The target is the putative HTH-type transcriptional regulator YxaF from Roseovarius indicus, possibly a single domain of it.

Target sequence: MAPRNSSKNLILDKAYELVMVNGYAGTSIDMILQATGLTKGAFFYHFKSKTDLGMELARRYVNQDSSKFYRIIQAVDKQMDDPLERNLVFIERLAEWYEEQTNMPGCLFASFSYYKVSDETALFMKKAQRKWRKFYSQRYEEIMQQYPPRIPVRSEDLADHFMGTVEGGFVLSRIYQQPEHVAMQLRQFKNYVQLIFEPEAGQAATG

Starting nanobody, numbered sequentially along the chain: QVQLQESGGGLVQPGGSLRLSCAASGTDIEGTRMGWYRQAPGKERELVASIFLFDVKYYAESVEGRFTISRDNVKNTLYLQMNSLKPEDTAMYYCRDNSRRSWGQGTQVTVSS

All structures here are computed, and each gain, loss or tie in binding is a prediction rather than a measurement.

The first variant combines E30Y and G31I in CDR1, and its predicted grip on the target loosens. Glu30 forms a salt bridge with the target's Lys131, while Gly31 only grazes Lys134, Phe135 and Gln138. Tyrosine removes the charge and both replacements add bulk, but without a reliable pose the cause is unclear.

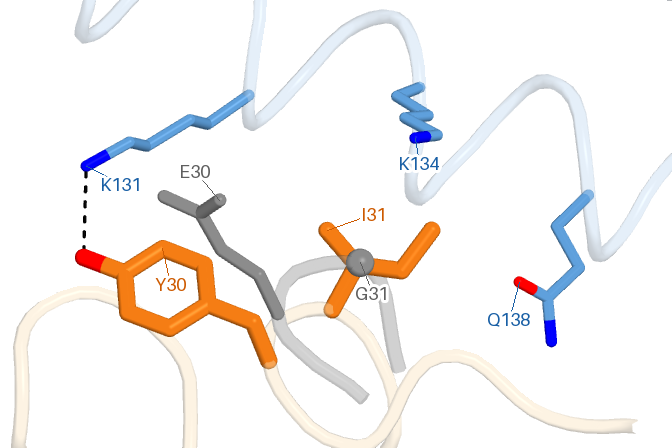
E30Y and G31I near target Lys131, Lys134 and Gln138, with old side chains gray, new ones orange and target residues blue. Throughout, dashed lines are the polar contacts of just the one model drawn; the description keeps to bonds found in a majority of the models.

With F52Y and F54I installed in CDR2, the nanobody is predicted to be a far inferior binder. Phe52 lies against the target's Tyr70, Ile73, Trp132 and Phe135, and Phe54 against Val62, Ala128, Lys131 and Trp132. The variant cannot be placed confidently, but this largely hydrophobic surface may suit neither an added hydroxyl nor the loss of a ring.

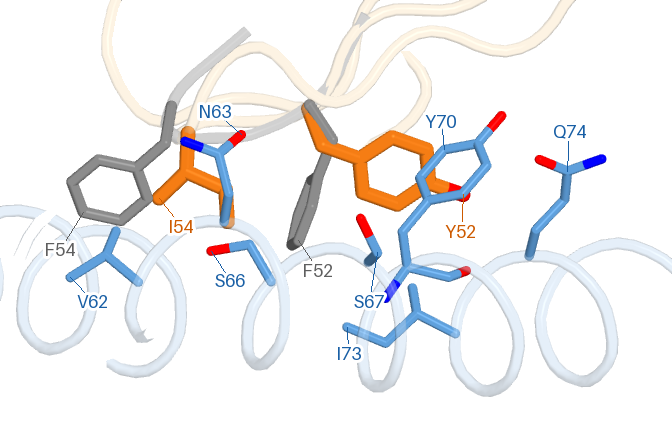
F52Y and F54I laid onto the earlier pose, near target Val62, Ser66, Tyr70 and Ile73.

Y58I in CDR2 and N98R in CDR3 are compared with the working design, and predicted binding is worse. Tyr58 rests on the target's Tyr70, and Asn98 brushes its Arg86. An arginine at 98 might be repelled by Arg86, though no dependable pose is available to show it.

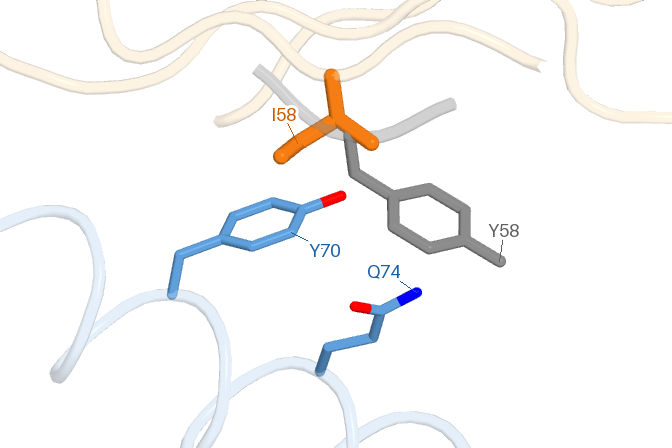
Y58I beside target Tyr70 and Gln74.

F52M with L53R is expected to weaken binding greatly. Leu53 sits beside Phe52 and packs against the target's Lys131, Trp132 and Phe135. The new pose is uncertain, but the pair gives up a ring and brings a positive charge toward aromatic residues and a lysine, plausibly a poor match.

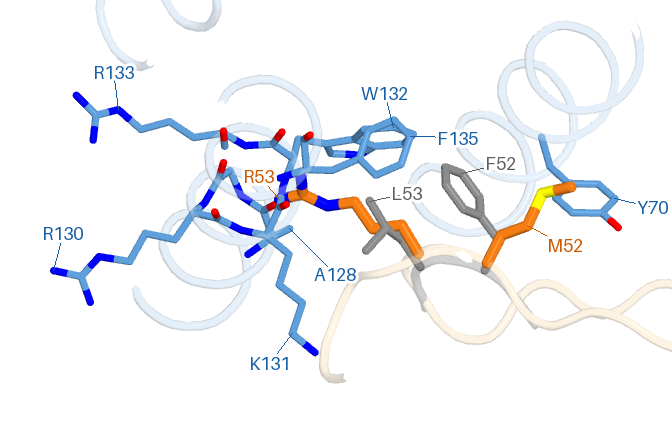
F52M and L53R laid onto the earlier pose, near target Tyr70, Lys131, Trp132 and Phe135.

Taken together, R33Y in CDR1 and R100H in CDR3 appear to favor binding in the model. Tyr33 keeps the packing that Arg33 makes on the target's Tyr70, but loses the salt bridge to Asp77. Position 100 trades a faint contact with target Gln145 for one with Gln138. A ring may suit the surface around Tyr70, although either replacement could account for the gain. Both enter the working design.

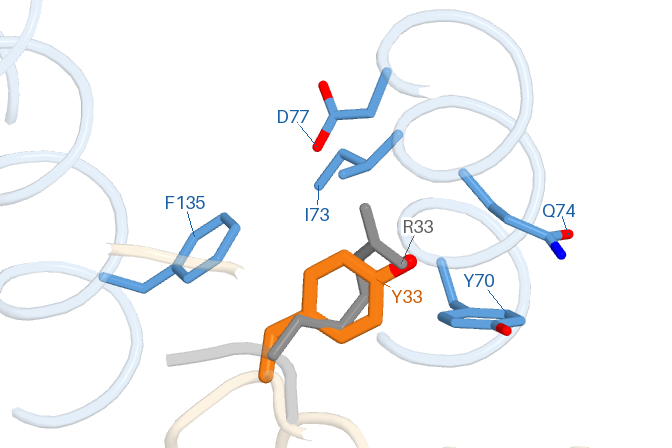
R33Y among target Tyr70, Ile73, Gln74, Asp77 and Phe135.

With F54L and Y58N, the predicted grip loosens sharply, and no trustworthy pose emerges. The pair removes the ring lying on the target's Val62 and Trp132 and the ring lying on its Tyr70. Leucine, like isoleucine earlier, is hydrophobic but may not reproduce the flat face of Phe54.

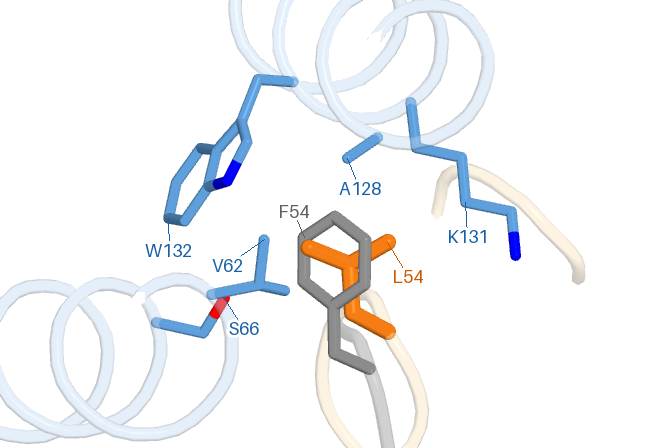
F54L among target Val62, Ser66, Ala128, Lys131 and Trp132.

Installing G31V and Y58G gives a superior predicted binder. Gly31 has no steady contact, whereas Val31 packs against the target's Lys131 and Lys134, presumably along their hydrocarbon stems. Gly58 gives up most of the contact with target Tyr70, so a ring at 58 seems dispensable. CDR2 also engages target Ser66, through a hydrogen bond from the Leu53 backbone and packing by Phe54, while Arg101 loses its packing on target Glu142. Both replacements are carried forward.

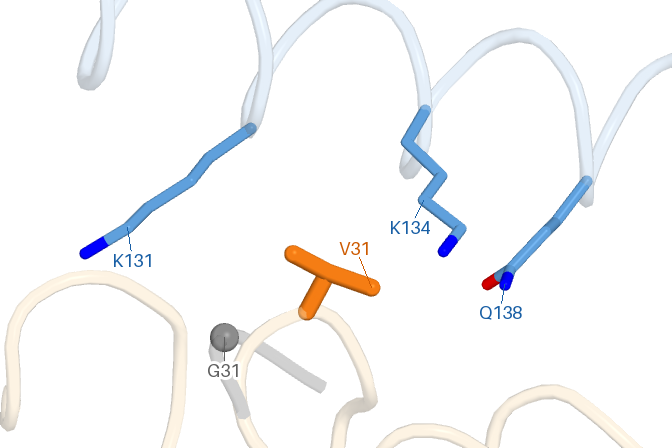
G31V beside target Lys131, Lys134 and Gln138.

The variant with Y33E and F54W has far worse computed binding than the working design. Glu33 hydrogen-bonds to the target's Gln74 but abandons the packing of Tyr33 on Tyr70 and Ile73. Trp54 keeps most of the contacts of Phe54, losing target Ala128. Arg101 gains packing on target Asp81, but Phe52 loses Phe69 and the Leu53 backbone loses its bond to Ser66. The larger ring may be unsettling CDR2, though Glu33 could contribute as well.

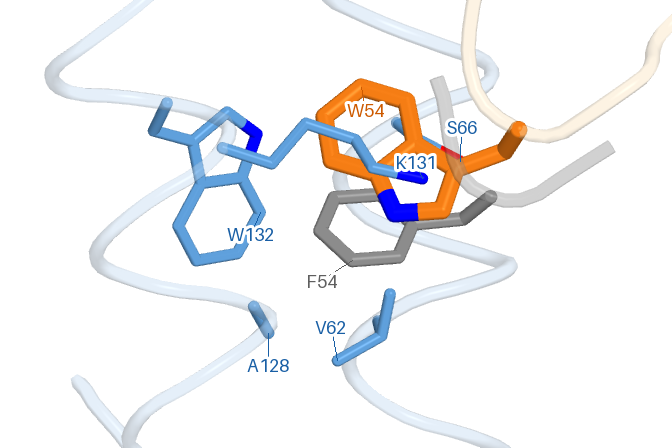
F54W among target Val62, Ser66, Ala128, Lys131 and Trp132.

V31W with G58H is expected to weaken binding. Despite its size, Trp31 packs only on the target's Lys131, dropping Lys134. His58 restores packing on target Tyr70, but Val56 loses its own contact there. Arg101 regains packing on target Glu142, yet loses a hydrogen bond to the Asp81 backbone and approaches the like-charged Arg139. The added bulk seems to shift the interface more than extend it.

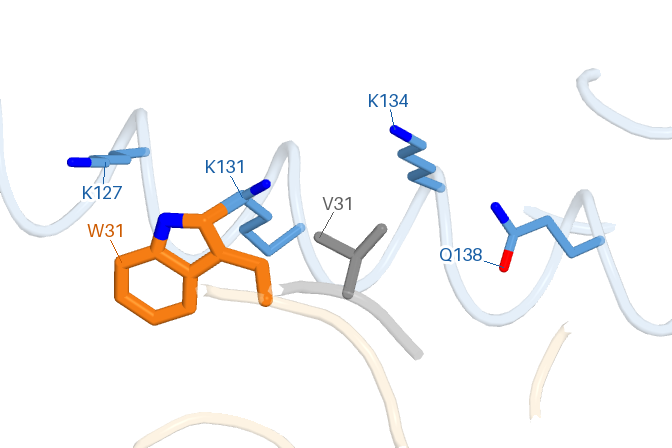
V31W near target Lys127, Lys131, Lys134 and Gln138.

In combination, Y33R and F54P appear strongly to disfavor predicted binding. Arginine, the starting residue at 33, displaces a ring packed on the target's Tyr70 and Ile73. Proline removes the broad contact of Phe54 and constrains the CDR2 backbone. That is probably the greater disruption, though the variant has no reliable pose.

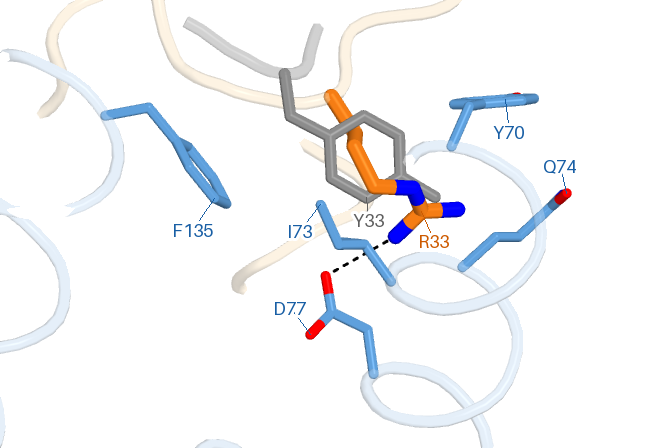
Y33R among target Tyr70, Ile73, Gln74, Asp77 and Phe135.

The modelled grip of the variant with E30R and F52S loosens greatly. Arg30 puts a positive charge where Glu30 pairs with the target's Lys131. Serine is too small to replace Phe52, which by now touches target Ser66, Phe69, Tyr70, Ile73, Trp132 and Phe135. Either could hurt, and the pose is too uncertain to tell which.

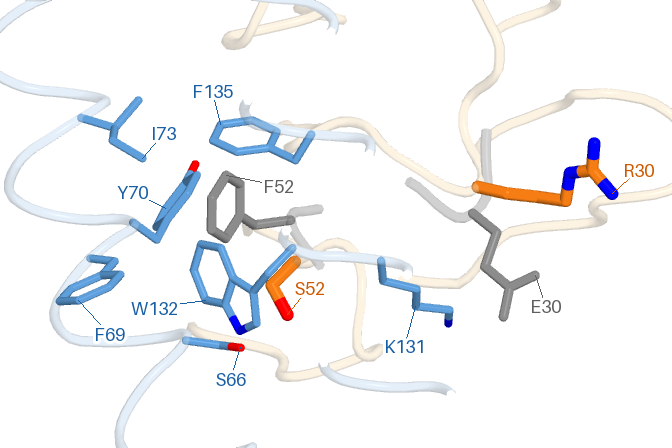
E30R and F52S near target Tyr70, Ile73, Lys131, Trp132 and Phe135.

With E30L and S99D installed, the nanobody is predicted to be a far superior binder. Leu30 still packs on the target's Lys131, without the salt bridge. In CDR3, Ser99 only skims target Phe135, Gln138 and Glu142, whereas Asp99 packs on Phe135, hydrogen-bonds to Gln138 and forms a salt bridge with Arg139. Thr32 also gains a hydrogen bond to Gln138, and Arg96 pairs with target Asp81, albeit close to the like-charged Arg86. This polar network is a likely source of the gain, though Asp99 is never tested alone. Both replacements join the working design.

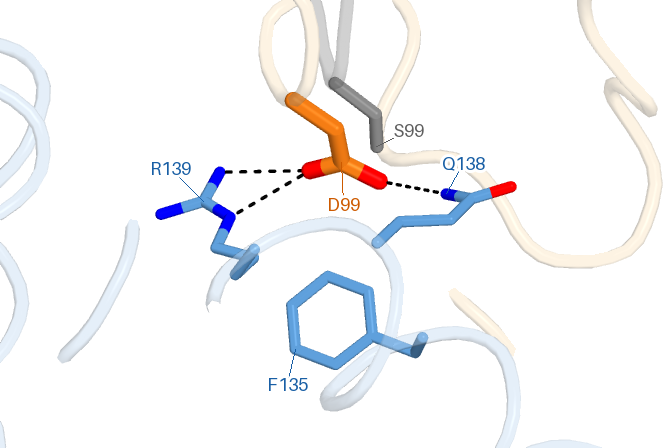
S99D beside target Phe135, Gln138 and Arg139.

T32I with L53F is computed to bind far worse than the working design. Isoleucine lacks the hydroxyl that Thr32 can offer the target's Gln138. Phenylalanine may be too bulky where Leu53 meets target Lys131, Trp132 and Phe135. No confident placement is found to check either idea.

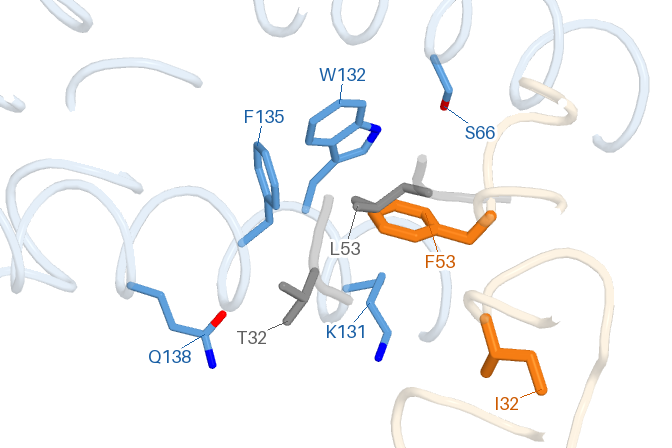
T32I and L53F near target Ser66, Lys131, Trp132, Phe135 and Gln138.

L53R with R101Y is expected to weaken binding severely, and the pose is again unresolved. In CDR3, Arg101 lies against the target's Asp81, Pro83 and Arg86 and forms a salt bridge with Glu142. Tyrosine would relieve the repulsion from Arg86 but forfeit that bridge, while Arg53 brings charge to the aromatic patch.

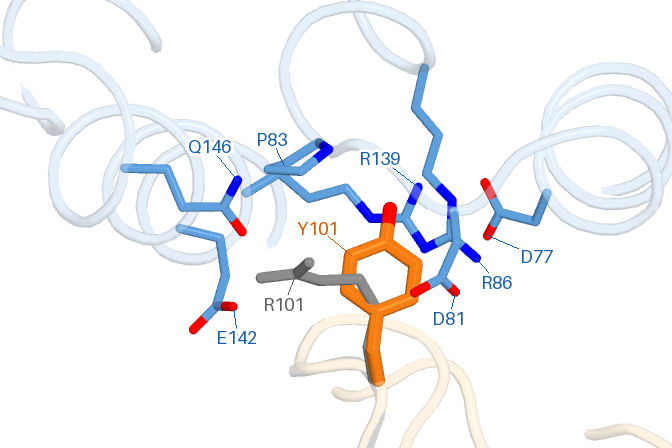
R101Y laid onto the earlier pose, near target Asp81, Pro83, Arg86 and Glu142.

Together, L30F and L53R appear strongly to disfavor binding in the prediction. Phe30 enlarges a side chain resting on the target's Lys131, with an effect that is unknown for want of a credible pose. Arg53 fares very poorly alongside each different partner replacement, which suggests that it is itself a liability.

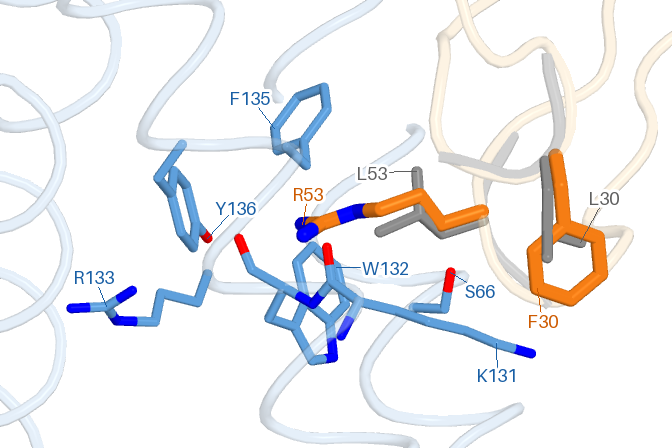
L30F and L53R laid onto the earlier pose, near target Ser66, Lys131, Trp132 and Phe135.

The best design overall carries E30L, G31V, R33Y, Y58G, S99D and R100H. It is predicted to bind far better than the starting nanobody, and its interface is modelled with confidence.

Final sequence: QVQLQESGGGLVQPGGSLRLSCAASGTDILVTYMGWYRQAPGKERELVASIFLFDVKGYAESVEGRFTISRDNVKNTLYLQMNSLKPEDTAMYYCRDNDHRSWGQGTQVTVSS

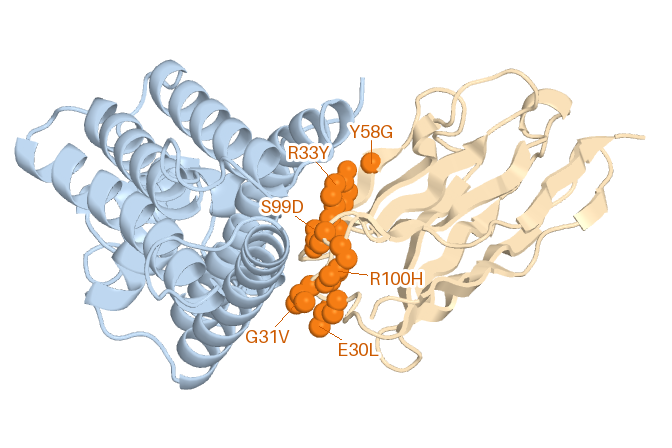
The final complex, with the target pale blue, the binder pale orange and side chains that differ from the start as orange spheres.

The predictions favor a hydrophobic CDR2 core of Phe52, Leu53 and Phe54, set against the target's Val62, Tyr70, Ile73, Trp132 and Phe135. Shape seems to matter as much as hydrophobicity, since every variant that alters one of these binder residues is predicted to be far worse.

Around that core, the favored binder has medium-sized aliphatic side chains at 30 and 31 against target Lys131 and Lys134, tyrosine at 33 against Tyr70 and Ile73, and glycine at 58, whose backbone hydrogen-bonds to Tyr70. The starting salt bridges from positions 30 and 33 appear expendable. On the polar side, the models favor Thr32 and Asp99 bonding to target Gln138, with His100 packed alongside. They also pair Asp99 with target Arg139, Arg96 with Asp81, and Arg101 with Glu142.

The predictions argue against resizing or adding polarity to the CDR2 core, above all arginine at 53, and less firmly against bulky rings at 30 and 31. Because replacements are always tested in pairs, each preference for a single position remains an inference.